Designing a small binder for a DUF6285 domain

The site posed a problem of mixed chemistry. Its helices presented leucines and other greasy side chains, while the surrounding region held tryptophans and charged groups. A binder had to cover nonpolar surface without leaving polar groups stranded away from water.

The target was a DUF6285 domain-containing protein from Chelatococcaceae: MPSSLPQSSDLVAVVREFLERDILPESTGARWFNVRVAANVLAMVERELLRGKDLDAAEAERLKQFVSGDSREAMELALSDAIREGTLDWRTEGLAQHLLETCEGALQINNPKWLR

The starting binder, our first incumbent, had 71 residues: MRLLRILMDFFYQLLADDDADHNDEIIVRLAKLFRRYYGFVMGGYNGEDVDDDDLDDEEIMRRVRRILRRA

Structure prediction before any mutation:
Amino acid sequence: MPSSLPQSSDLVAVVREFLERDILPESTGARWFNVRVAANVLAMVERELLRGKDLDAAEAERLKQFVSGDSREAMELALSDAIREGTLDWRTEGLAQHLLETCEGALQINNPKWLR
Amino acid sequence: MRLLRILMDFFYQLLADDDADHNDEIIVRLAKLFRRYYGFVMGGYNGEDVDDDDLDDEEIMRRVRRILRRA
């Protein structure tokens, strides 16, 4: 069978849209707040499903400038150790820019309104 | 979260260094995003909005130092 089934992000969007369009308008007080939070969490999952892989790949490619490793996770750990040891720091060419782009990616998924 | 620890260690090193340029555009932007990311991670969906549009570079860095002291 072809892989044309709905994407997981599409399925999450359907549930989020239901909460926002049909449930929130009928909700008040604590119920409204909780439903708002649930919809926000679903939006985060949508953005992770849509953008997460590309952001991880871009991060991994940048990490190769500073450390070695067999995976993004291994390189992230190596970078963490190098910064803690002081062998890489604010003087390292490109490090602040890499961290900036990584942080932008995290906010793109978690709370993109803060990228202003 | 590994990113939060990396950023905290990066700023510990930067703020301890007398030669560091706290006014560098990339550093100031990173400091702003760090504060926002820290606020999100620690406060989740119940945190108040971070308003730093009017803060100058020195105030941004003072607030980063404050975060690091709490951690």
């Amino acid at each position: 069978m072809p892989s044309s089934l709905p994407q997981s992000s599409d399925l999450v969007a359907v549930v989020r849209e239901f909460l926002e369009r049909d449930i929130l308008p009928e909700s008040t007080g604590a119920r409204w707040f909780n439903v708002r939070v649930a919809a926000n969490v679903l939006a985060m999952v949508e953005r992770e499903l849509l953008r997460g892989k590309d952001l991880d790949a871009a991060e991994a490619e940048r990490l190769k400038q500073f450390v070695s490793g067999d995976s993004r996770e291994a390189m992230e750990l190596a970078l963490s150790d190098a910064i803690r040891e002081g062998t890489l720091d604010w003087r390292t060419e490109g490090l602040a820019q890499h961290l900036l782009e990584t942080c932008e990616g995290a906010l793109q998924i978690n709370n993109p309104k803060w990228l202003r | 979260m590994r990113l939060l620890r990396i950023l905290m260690d990066f700023f510990y090193q930067l703020l301890a260094d007398d030669d560091a340029d706290h006014n560098d555009e990339i550093i100031v932007r990173l400091a702003k995003l760090f504060r926002r990311y820290y606020g999100f991670v620690m406060g989740g969906y119940n945190g108040e909005d971070v308003d730093d549009d009017d803060l100058d570079d020195e105030e941004i860095m003072r607030r980063v130092r404050r975060i690091l002291r709490r951690a």

Every structure and binding effect here was computed, and none was measured. A script chose the mutations, always in the binder, and each candidate was built on the best design so far, the incumbent.

1. We began with D49→E, in a loop where the aspartate formed a salt bridge with target K113 and rested on W114. With this mutation, predicted binding stayed put. The longer glutamate still reached W114 but lost the bridge, and binder R29 lost its hydrogen bonds to the target backbone. Those polar links seemed dispensable.

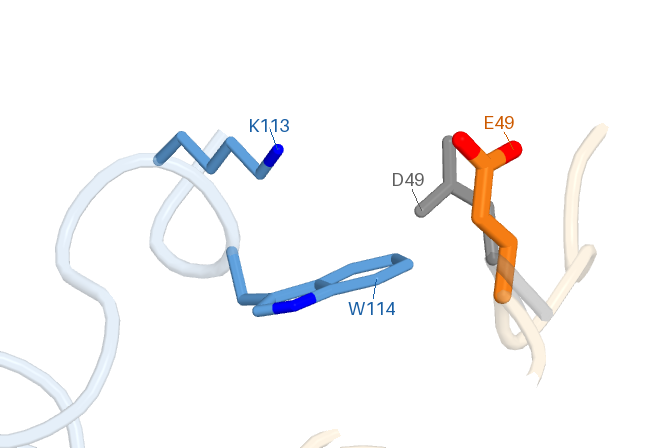
D49→E beside target K113 and W114, with the old side chain gray, the new one orange and target residues blue. Here and below, any dashes link polar atoms that lie close in one sampled model; a bond that most other predictions lack is treated as absent in the text.

2. Next came D9→A/D49→E/V50→I. D9, in the first helix, paired with target R84; D49 met target K113 and W114; and loop residue V50 touched W114 while hydrogen-bonding through its backbone to target R116. The candidate was predicted to be on par with the incumbent. Alanine only grazed target I83, and the other two kept just their W114 packing. Salt bridges may add little where water competes for the charges.

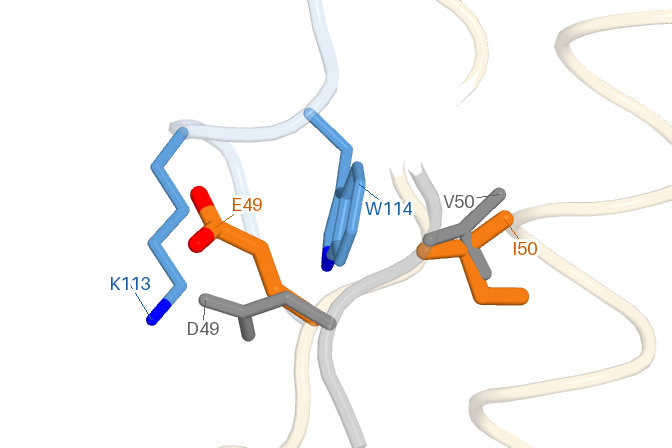
D49→E and V50→I with target K113 and W114.

3. I26→T altered a second-helix residue lying against target A96. The computed verdict was neutral for binding. Threonine, which shares isoleucine's branched shape, kept that contact, so the spot apparently tolerated a smaller, more polar group.

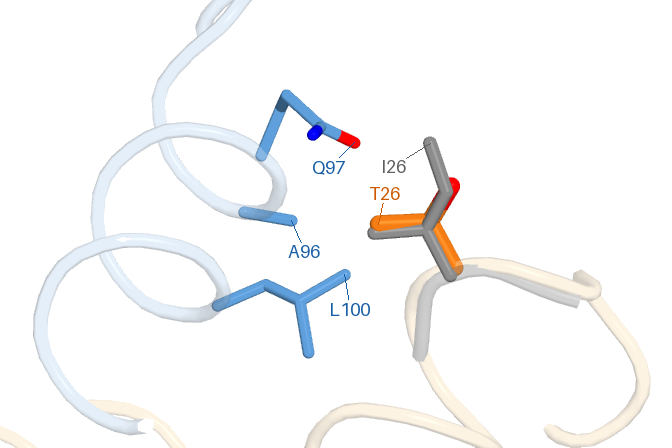
I26→T with target A96, Q97 and L100.

4. In L7→Q/I27→W/L30→Q, first-helix L7 had packed against target L99. On the second helix, I27 had brushed target A96, and L30 had covered L99 and L100. The binder carrying these mutations was predicted to underperform the incumbent by a wide margin. Q7 hydrogen-bonded to the backbone of target L99, W27 reached target W90 and A96, and Q30 retained only L100. Polar amides probably suited this leucine patch badly, though the bulky tryptophan could also have contributed.

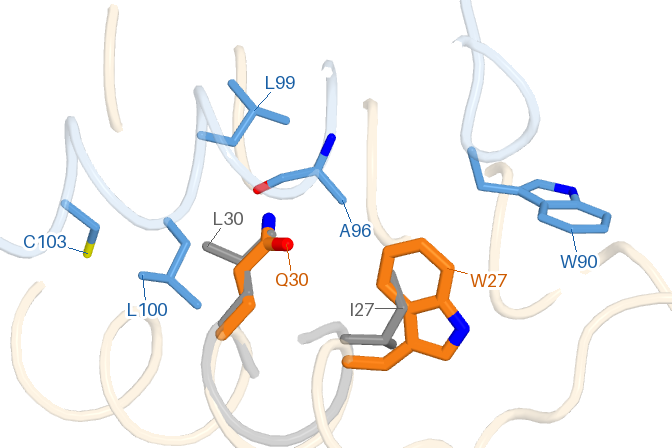
L30→Q and I27→W with target W90, A96, L99, L100 and C103.

5. Y45→F removed the hydroxyl from a loop residue resting on target V41 and M44. Predicted affinity held level. Phenylalanine kept both partners and added target V37, suggesting that the hydroxyl had contributed little on this nonpolar surface.

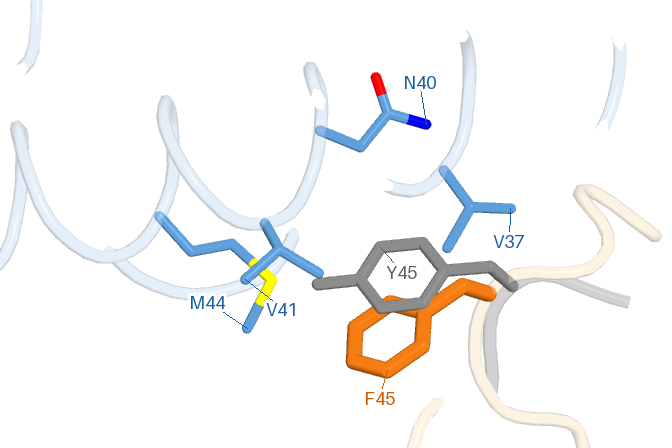
Y45→F with target V37, N40, V41 and M44.

6. R2→T shortened a residue at the start of the first helix that leaned on target E76. Against the incumbent, modelled binding was essentially unchanged. Threonine still touched E76, and binder R5 found target S80 and D81. The charge at position 2 appeared unnecessary.

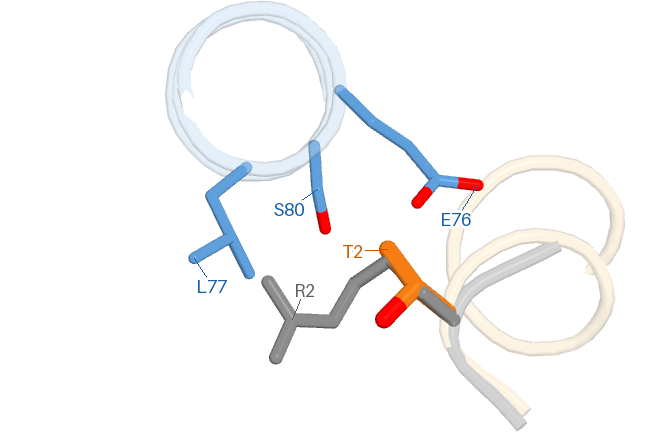
R2→T with target E76, L77 and S80.

7. Then came D19→Y/L30→D/V50→Y. Loop residue D19 had skimmed target W90 and R91, L30 had covered target L99 and L100, and V50 had met target W114 and R116. With these mutations, predicted binding fell steeply. Y19 packed on W90 and Y50 on W114, but D30 had no stable partner. A carboxylate is costly to bury among leucines, making it the likeliest cause. Both candidates that made position 30 polar fared badly, although neither changed it alone.

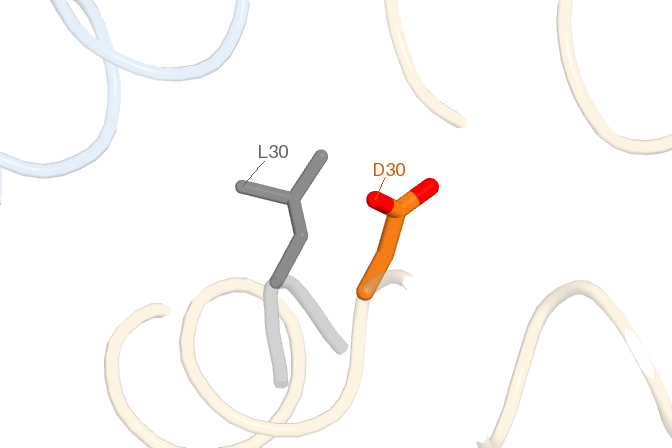
L30→D, with the old binder laid onto the new pose and no target residue close enough to draw.

8. N46→G removed a loop side chain that touched target F33. This was likely a binder on par with the incumbent, by prediction. Glycine made no lasting contact, so the asparagine had probably added little.

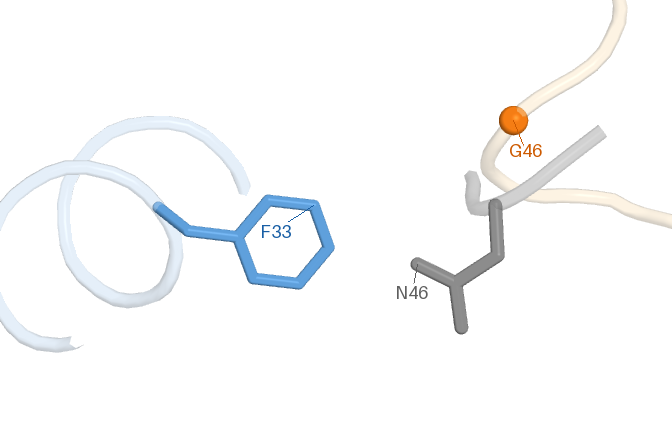
N46→G beside target F33.

9. R2→Y/I6→N/D17→Q followed. R2 had touched target E76, and first-helix I6 had touched E76 and S80. Loop residue D17 had hydrogen-bonded to target W90 and paired with R91. The predicted effect on binding was neutral. Y2 spread across target E76, L77 and S80, N6 hydrogen-bonded to S80, and Q17 kept only the packing on W90. Gains may have offset losses, with the serine giving the new asparagine a suitable polar partner.

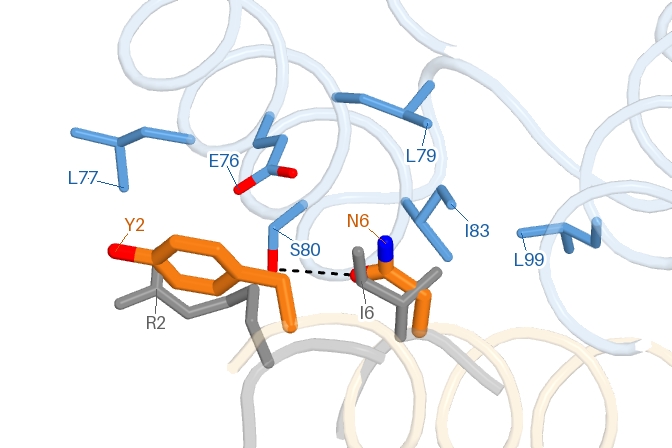
I6→N and R2→Y with target E76, L77, L79, S80, I83 and L99.

10. In F10→W/D17→L/L33→H, first-helix F10 had nestled among target D89, W90, L95, A96 and L99. D17 had engaged target W90 and R91, and second-helix L33 had lain on target L100, C103, E104 and L107. This candidate plainly underperformed the incumbent in the prediction. W10 traded target D89 for I83, L17 lost the polar links, and H33 kept its neighbors while hydrogen-bonding to E104. Since D17's links had gone before without evident cost, crowding at 10 or polarity at 33 seemed the likelier explanation.

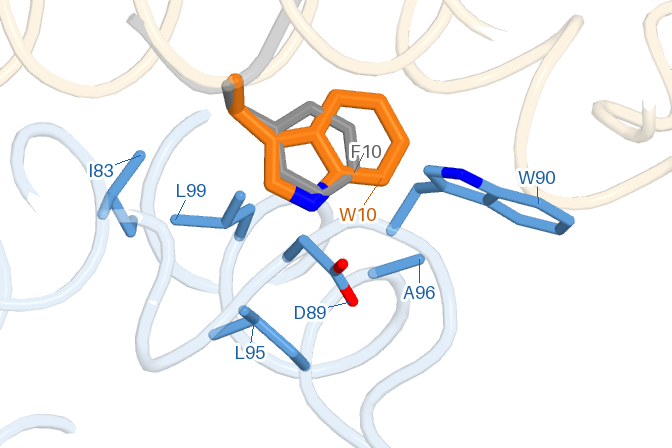
F10→W with target I83, D89, W90, L95, A96 and L99.

11. Next was R5→K/Q13→Y/Y45→L. On the first helix, R5 sat near the like charge of target R84, and Q13 grazed target I83, R84, G86 and W90; Y45 rested on target V41 and M44. Affinity was expected to stay about the same. K5 hardly met R84, Y13 hydrogen-bonded to its backbone and packed on R84 and G86, and L45 covered target V37 and V41. Extra contacts here brought no evident net benefit.

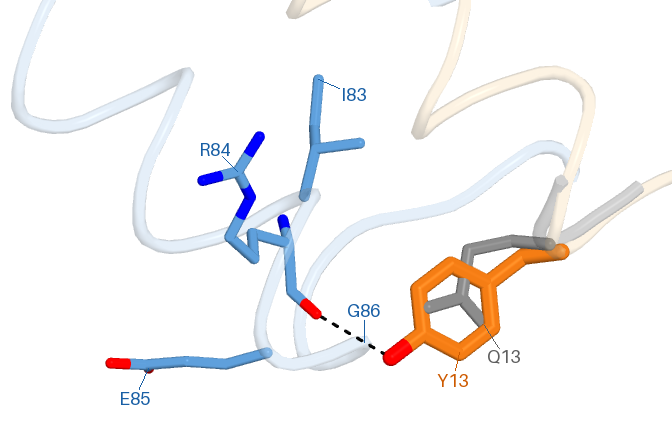
Q13→Y with target I83, R84, E85 and G86.

12. In L14→F/R35→L/G47→A, first-helix L14 had packed on target W90, whereas second-helix R35 and loop residue G47 had no steady partners. Against the incumbent, these mutations were predicted to make a better binder, and all were carried forward. F14 stayed on W90, A47 gained target W114, and L35 remained out of contact. A broader aromatic face and an added methyl may have covered the tryptophans better, but no mutation could be credited separately.

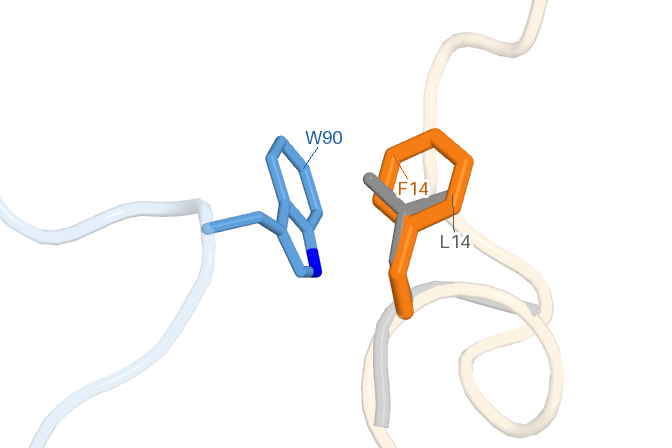
L14→F beside target W90.

13. Y45→P/V50→I/I60→V was built on that new incumbent, where Y45 touched target V41, and neither V50 nor third-helix I60 held a steady contact. With these mutations, computed binding stayed level. P45 met target M44, I50 packed on target W114 with a backbone hydrogen bond to R116, and V60 made no stable contact. Position 45 again appeared permissive.

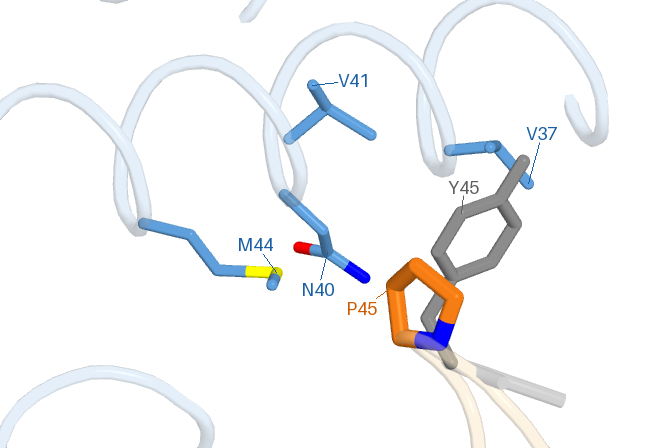
Y45→P with target V37, N40, V41 and M44.

14. D49→E returned, with the aspartate now only brushing target K113 and W114. The prediction put it on par with the incumbent. Glutamate bridged to K113 and packed on W114, so gaining this salt bridge seemed to matter as little as losing it had.

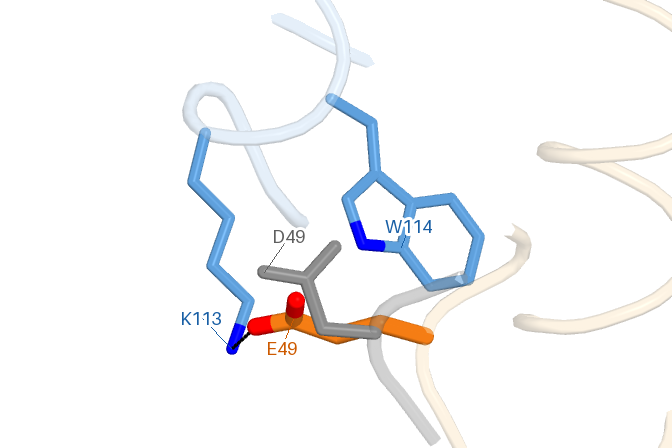
D49→E with target K113 and W114.

15. V50→P changed a loop residue that still lacked a steady partner. The computed verdict was stabilizing for binding, and the candidate became the incumbent. Proline packed on target W114 and made a backbone hydrogen bond to R116. Binder D49 also paired with R116, and binder R29 regained its bonds to the backbone of target L115 and R116. Isoleucine at 50 had made similar contacts without a gain, albeit alongside other mutations, so proline's stiffening of the loop was a plausible reason.

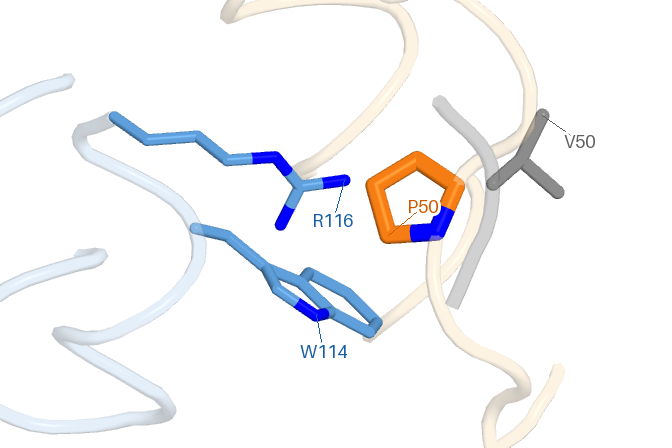
V50→P with target W114 and R116.

16. F40→M replaced a second-helix ring touching target M44, N110, N111 and W114. The binder carrying it matched the incumbent in predicted binding. Methionine kept N110 and W114, lost the others and reached target L107, suggesting that a flexible nonpolar chain could substitute.

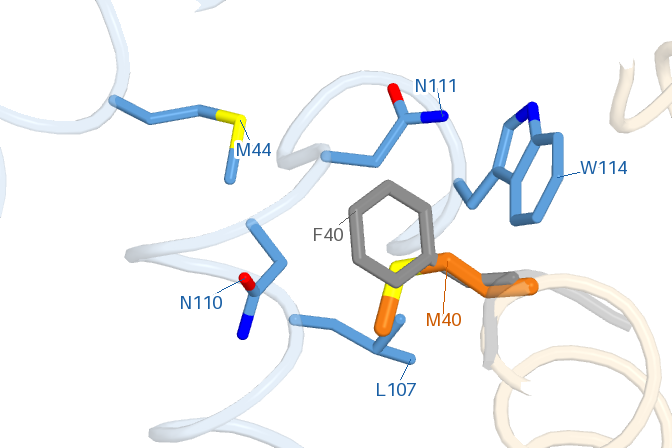
F40→M with target M44, L107, N110, N111 and W114.

17. D49→E came up again, with the aspartate now hydrogen-bonded to target W114 and paired with R116. Modelled affinity stayed put. Glutamate preserved both interactions, so either acid apparently served.

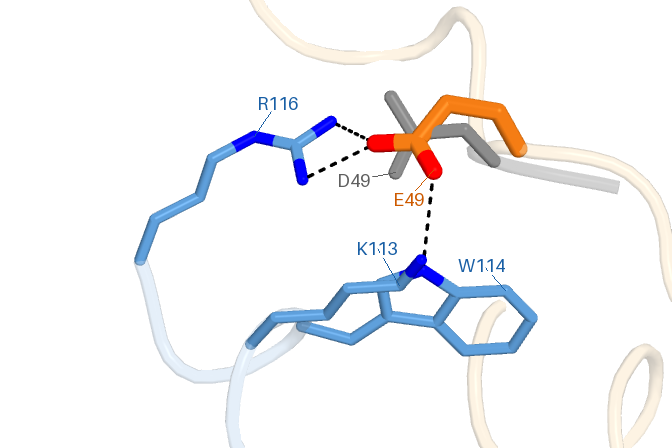
D49→E with target K113, W114 and R116.

The best design overall was candidate 15, carrying L14→F/R35→L/G47→A/V50→P. It had a confidently modelled interface and was predicted to bind better than the starting design: MRLLRILMDFFYQFLADDDADHNDEIIVRLAKLFLRYYGFVMGGYNAEDPDDDDLDDEEIMRRVRRILRRA

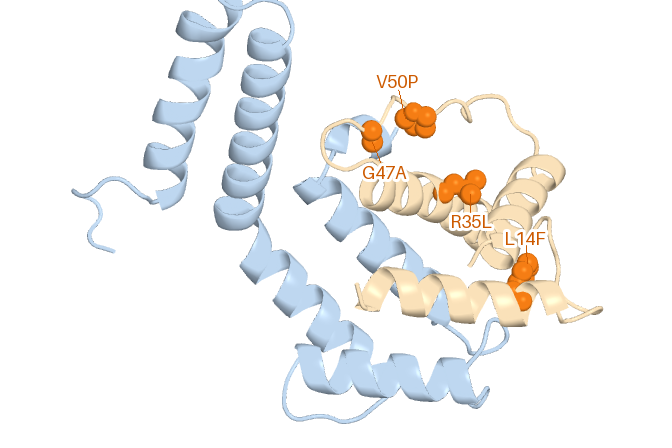
The final complex, with the target pale blue, the binder pale orange and side chains that differ from the start as orange spheres.

The predictions favored a nonpolar center, with binder L7, F10, L30 and L33 covering the target helix from L95 to L107. They argued against polar or charged groups at 30 and, less clearly, against polarity at 7 or 33 and tryptophan at 10 or 27, all tested only in combinations.

On either side, they favored covering the target's tryptophans: binder F14 on W90, and a small A47 and rigid P50 on W114. Only the proline's benefit was shown in isolation. Binder positions 40 and 45 accepted other nonpolar side chains, and 2, 26 and 46 accepted smaller ones. Rearranging the surrounding salt bridges offered little predicted benefit.